Interviewer: The target is the ArsR regulatory protein from Clostridia: MGNDIFALQAGILKALGHPTRIRIVEQLRGGERCVCEIMADIGLEQSNTSQHLAVLKRAGVLGSRKDGMRVMYWVRRPEVFGMMDILREMLTRQAREQLRLLGRE

The starting antibody Fv, with each chain numbered sequentially, is: VH: EVQLVESGGGLVQPGGSLRLSCAASGFTSNENYAHWVRQAPGKGLEWVASIFVGSGWTSYADSVKGRFTISADTSKNTAYLQMNSLRAEDTAVYYCARTPDPNDPSYLAKYAMVYWGQGTLVTVSS VL: DIQMTQSPSSLSASVGDRVTITCRASQSIYHGLAWYQQKPGKAPKLLIYSASRLQSGVPSRFSGSRSGTDFTLTISSLQPEDFATYYCQQYSYGPYTFGQGTKVEIK

Modelled complex:
């Protein structure tokens, strides 16, 4: 019973449930990037960035490989991009309805 | 070696239907995208639809939503585009394109359209 | 939808020239941009992925760069076989839009 589907689903959702980790995933839509490129775009220290990457990798959201002295990361499960797209659409609809109710269109 | 062969194009009247096929060989997993990209005569490239073969997750251009359906049959390594309620502006060469799978030496390109078929012509006219 | 504004629409150049083609995204797409080459009657061919990564088998005279939402394809020394139409395409967010294309012609 170590393969409870609800626990597996929760593991992925917990890994994605942080603004920094969502930003990391979004940066990877174009393919793999190294830690240094990810750090530069988020503006965090290397140790903090590496902790977030480890959470995402352990949850199976990211893959990694060595490329010389660099570690490259990418999204292993492109369905994660689809999840982010659905959330973005949902939030956009909510914002439009708010503006319509306030008379701003 | 990855090869893509489109089929099913032809002449059809407005309001008609066609089903395009893209037979693929050389893939070793379902962890990649299939795309349809069209090009009207003398015009640029237009993305039409995508499916992630492994999960069946789909997306469509606004111009074809509700009329076109992309699907894949993993047992036949074939992607399909069902085109209904065809219009004159759907006239184009339709290309099948695929992203590499994880076992492909080209997997560094992950989400880009590395593999292309030669296209199949769809003409919609009365 | 993300618009990809490609410029110029056409250009004339001589063999050996440095050619630069640009593409602007209407919003951030990070590095999810590819460049394709298409010759008449042929399917497109991938040149550059992830904004700046050279596809296997593509000559090193091709390069790509990104500055924010501005993307550039450069051919450092144009060859006879490079006369073609070039397209940028974003693949970060659906719909995965193409630019209008740039036709590169012999002078």

Designer: Every structure and outcome here is a computed prediction, and no binding has been measured.

Interviewer: The first trial is light Y93→Q. What happens?

Designer: This CDR-L3 tyrosine hydrogen-bonds to target E26 and rests against R29 and R88. The change is a large predicted loss, so tyrosine stays. No reliable bound arrangement emerges, but glutamine probably cannot replace both the ring's broad surface and the hydroxyl's reach.

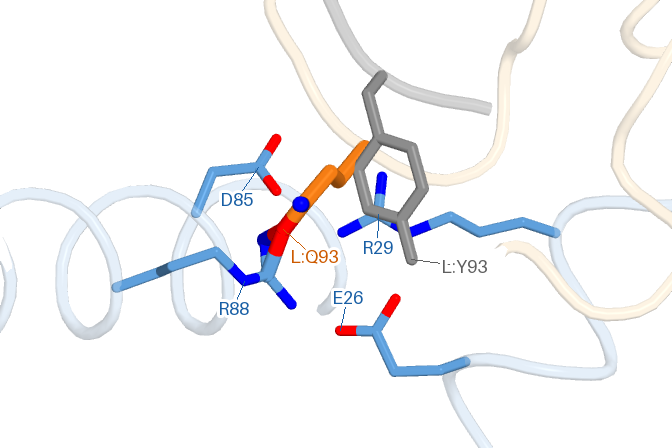
Light Y93→Q, with the old side chain gray, the new one orange, and target E26, R29, D85 and R88 blue. Here and below, any dashes link polar atoms that lie close in one sampled model; the description keeps to bonds found in a majority of the models.

Interviewer: What about heavy L108→K, in CDR-H3?

Designer: The leucine only grazes target E32 and R65. Lysine is predicted to be beneficial and is carried forward. It sits near the similarly charged target R65, so its own contacts don't explain the gain. Elsewhere, light R53 gains a hydrogen bond to the target E32 backbone, while heavy F52 loses contact with target E79.

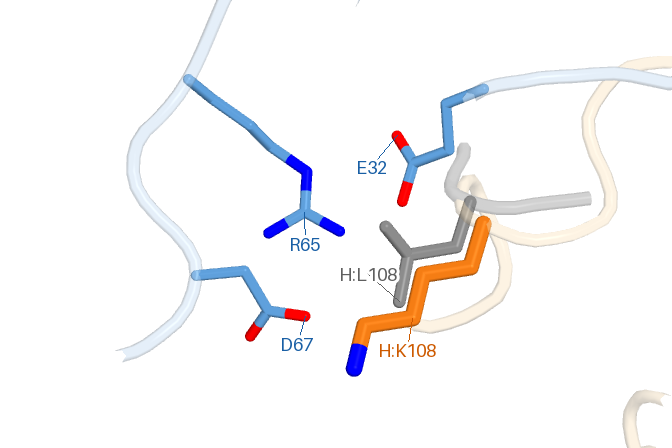
Heavy L108→K beside target E32, R65 and D67.

Interviewer: And light H31→D, in CDR-L1?

Designer: The histidine hydrogen-bonds to the target's Q27 backbone and lies against G30 and R33. The change is predicted to be neutral, so histidine stays. Aspartate forms a salt bridge with target R33, which may simply offset the contacts given up.

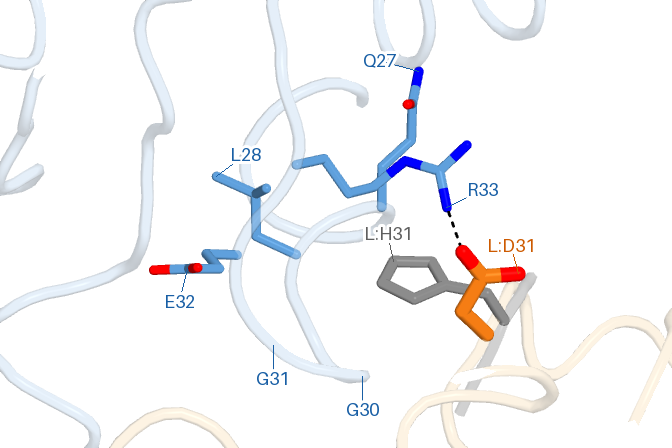
Light H31→D with target Q27, G30 and R33.

Interviewer: How does light S92→A fare?

Designer: This CDR-L3 serine touches target R29 and makes a backbone hydrogen bond with it. Alanine is expected to make no real difference and isn't kept. Both contacts persist, suggesting that the hydroxyl is dispensable.

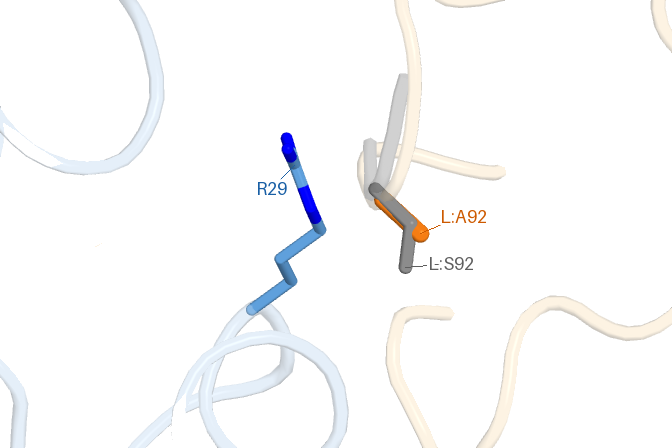
Light S92→A next to target R29.

Interviewer: What does heavy Y33→F do?

Designer: The tyrosine, in CDR-H1, sits against target P78. This is a predicted gain and joins the best design so far. Phenylalanine keeps that contact, while heavy F52 regains target E79 and heavy W57 picks up target P78 and F81, although light R53 loses its hydrogen bond to the target backbone. Removing the hydroxyl may let these aromatic rings settle more closely around a nonpolar patch.

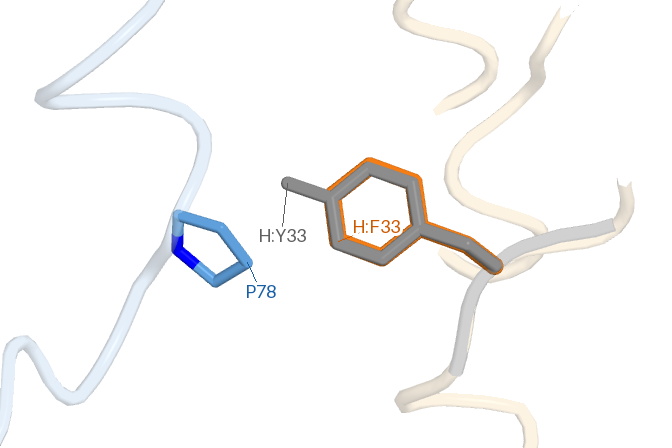
Heavy Y33→F beside target P78.

Interviewer: What about light Y93→W?

Designer: In the best design so far, the tyrosine hydrogen-bonds to target E26 and leans on R29. The variant is expected to be a weaker binder and is dropped. Tryptophan touches target E26, R29 and R88 but lacks the hydrogen bond. A larger ring apparently cannot make up for that polar link.

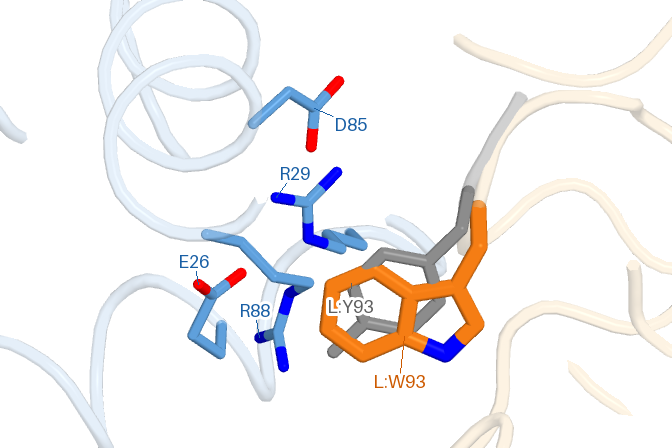
Light Y93→W with target E26, R29, D85 and R88.

Interviewer: And heavy K108→R?

Designer: The lysine lies against target R65, positive beside positive. Arginine is predicted to be neutral, so lysine remains. It keeps that contact and adds a salt bridge to target D67, which perhaps earns little because both charges must shed water to pair.

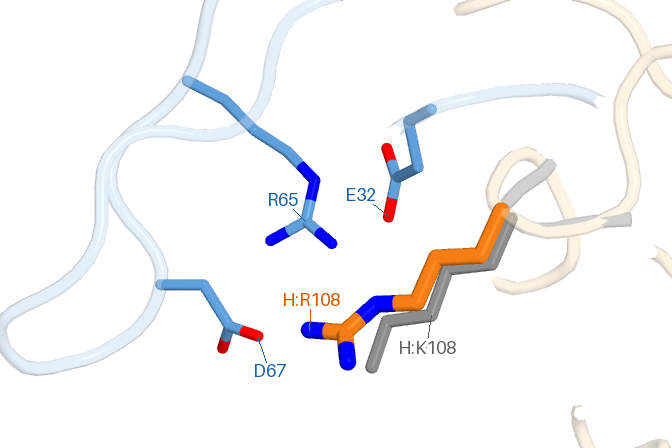
Heavy K108→R near target E32, R65 and D67.

Interviewer: What comes of light G32→D, in CDR-L1?

Designer: The glycine just brushes target G30. Aspartate is predicted to be strongly deleterious and is discarded. The variant cannot be placed on the target with confidence, so its contacts are unknown. There may be no room for a charged side chain so near the target's loop backbone.

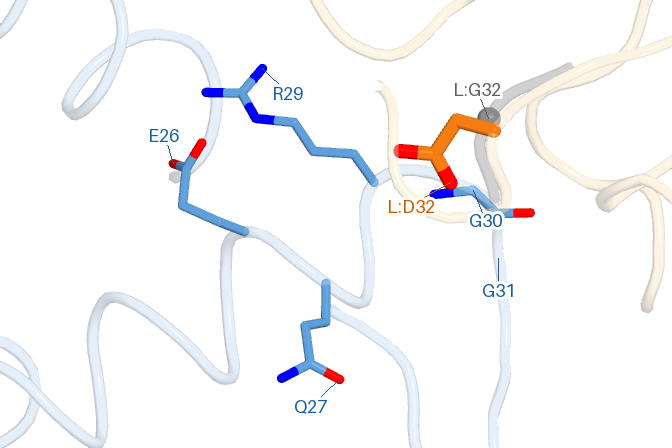
Light G32→D, laid onto the earlier design's pose, with target R29, G30 and G31.

Interviewer: How about heavy Y107→Q, in CDR-H3?

Designer: The tyrosine makes only glancing contact with target W74. The change is expected to help and is carried forward. Glutamine has no consistent target contact itself, but heavy P102 and N103 now hydrogen-bond to target W74, the proline through its backbone. That proline also meets target P78, while heavy K110 loses its salt bridge to target E32. Removing the bulky ring plausibly lets the loop fit better.

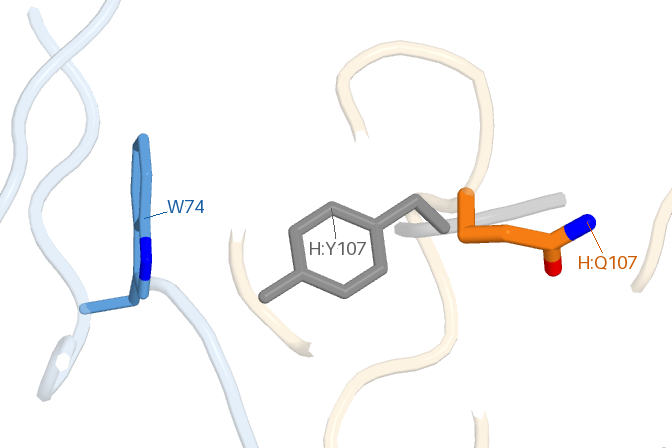
Heavy Y107→Q with target W74.

Interviewer: What happens with light Y30→K?

Designer: This CDR-L1 tyrosine rests on target E26 and Q27. Predicted binding is about the same, so tyrosine is retained. Lysine covers the same residues, presumably with its long carbon chain, but forms no salt bridge with the glutamate.

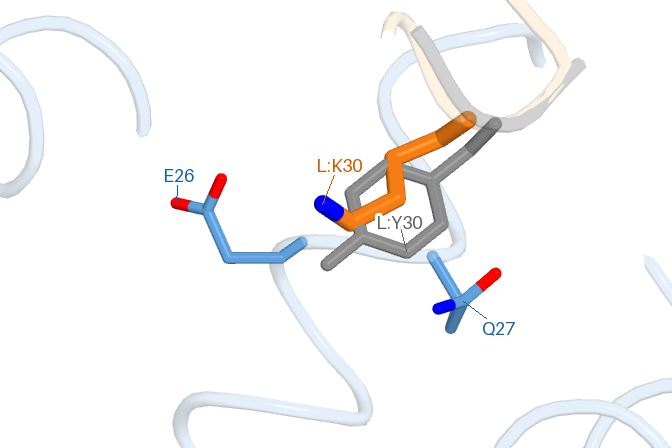
Light Y30→K beside target E26 and Q27.

Interviewer: And heavy Y111→Q?

Designer: This CDR-H3 tyrosine nestles against target R29, G31 and F81 and hydrogen-bonds to the V75 backbone. The change is expected to hurt and is not kept. Glutamine merely skims target R29 and G31, and heavy K108 and K110 lose packing too, though heavy A109 gains some on target W74. The tyrosine seems to anchor its stretch of loop.

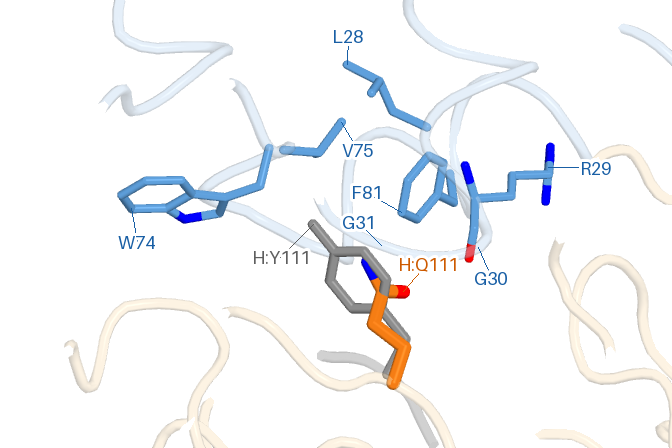
Heavy Y111→Q among target R29, G31, V75 and F81.

Interviewer: What does heavy Y111→T give?

Designer: It replaces the same tyrosine, with its contacts to target R29, G31, V75 and F81. The result is a predicted loss, so tyrosine stays. Threonine hydrogen-bonds to the target G30 backbone, and light R66 gains a salt bridge to target D41, but heavy W57, K108 and K110 each lose some packing. Threonine is probably too small to fill the ring's space.

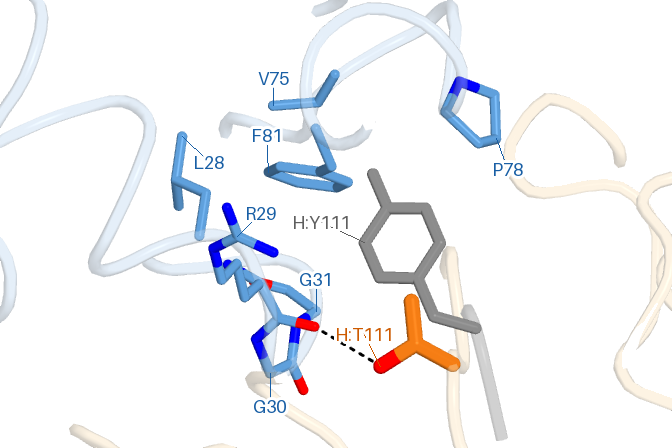
Heavy Y111→T among target R29, G30, V75 and F81.

Interviewer: How does heavy F52→Y fare, in CDR-H2?

Designer: The phenylalanine lies against target P78 and E79. The change is predicted to be neutral and is set aside. Tyrosine makes the same contacts, so the ring likely does the work.

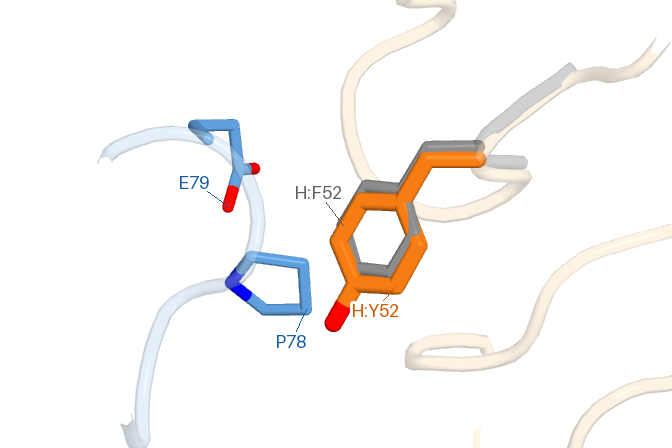
Heavy F52→Y next to target P78 and E79.

Interviewer: What about light Y30→S?

Designer: The tyrosine still rests on target E26 and Q27. The variant is expected to bind about equally well and isn't adopted. Serine hardly reaches either residue, which, alongside the lysine result, suggests that this packing contributes little.

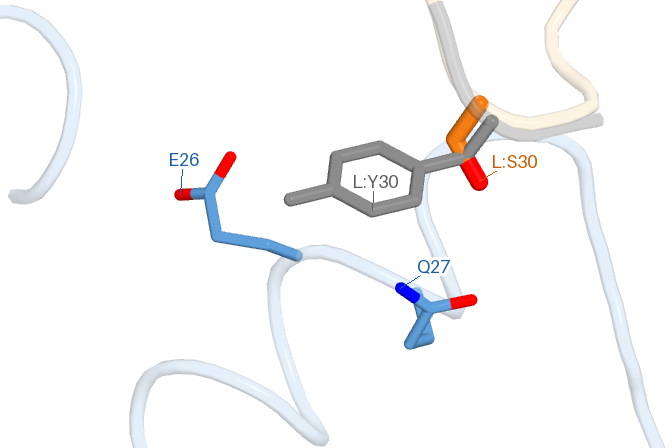
Light Y30→S with target E26 and Q27.

Interviewer: And light S50→T, in CDR-L2?

Designer: The serine hydrogen-bonds to the target G30 backbone. There is no predicted gain or loss, and serine stays. Threonine preserves the bond and adds packing against that glycine, apparently to little effect.

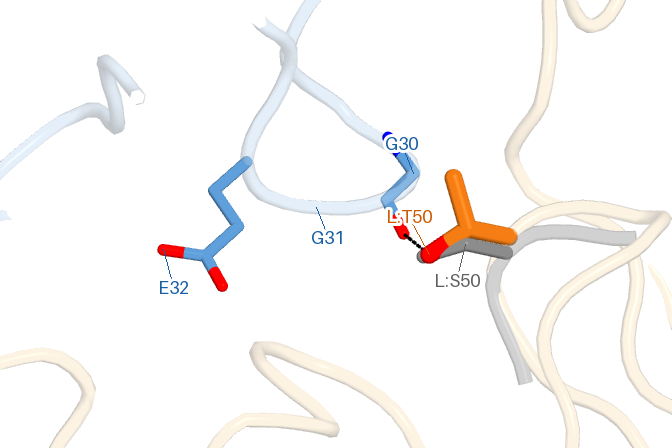
Light S50→T near target G30, G31 and E32.

Interviewer: Which design is best overall?

Designer: The one carrying heavy Y33→F, Y107→Q and L108→K, which is expected to be a much stronger binder than the start: VH: EVQLVESGGGLVQPGGSLRLSCAASGFTSNENFAHWVRQAPGKGLEWVASIFVGSGWTSYADSVKGRFTISADTSKNTAYLQMNSLRAEDTAVYYCARTPDPNDPSQKAKYAMVYWGQGTLVTVSS VL: DIQMTQSPSSLSASVGDRVTITCRASQSIYHGLAWYQQKPGKAPKLLIYSASRLQSGVPSRFSGSRSGTDFTLTISSLQPEDFATYYCQQYSYGPYTFGQGTKVEIK

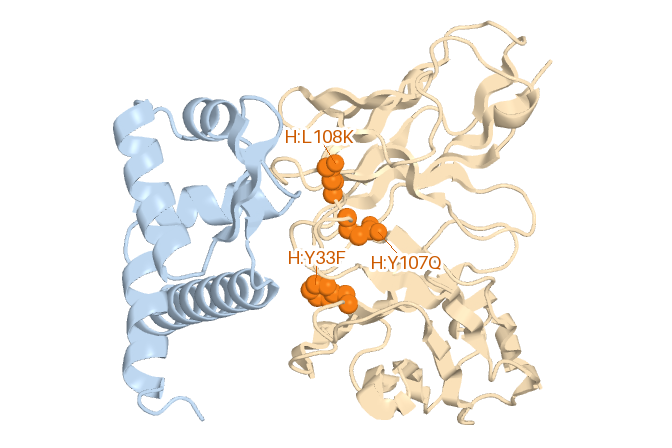
The final complex, with the target pale blue, the binder pale orange, and side chains that differ from the start as orange spheres.

Interviewer: So what does this target want from a binder?

Designer: The predictions favor tyrosines that both pack and hydrogen-bond: light Y93 against target E26 and R29, and heavy Y111 against target R29, G31, F81 and the V75 backbone. Around target P78 they favor aromatic rings, with phenylalanine over tyrosine at heavy 33 and either at heavy 52.

In CDR-H3 they prefer glutamine to tyrosine at heavy 107, probably so its neighbors can reach target W74, and lysine or arginine to leucine at heavy 108, for unclear reasons. Beside target G30, glycine suits light 32 and either serine or threonine suits light 50. Light 30, 31 and 92 tolerate the changes tried.

They argue against aspartate at light 32 and against replacing either key tyrosine. They also caution against counting on an added salt bridge, since those at light 31 and heavy 108 bring no predicted gain.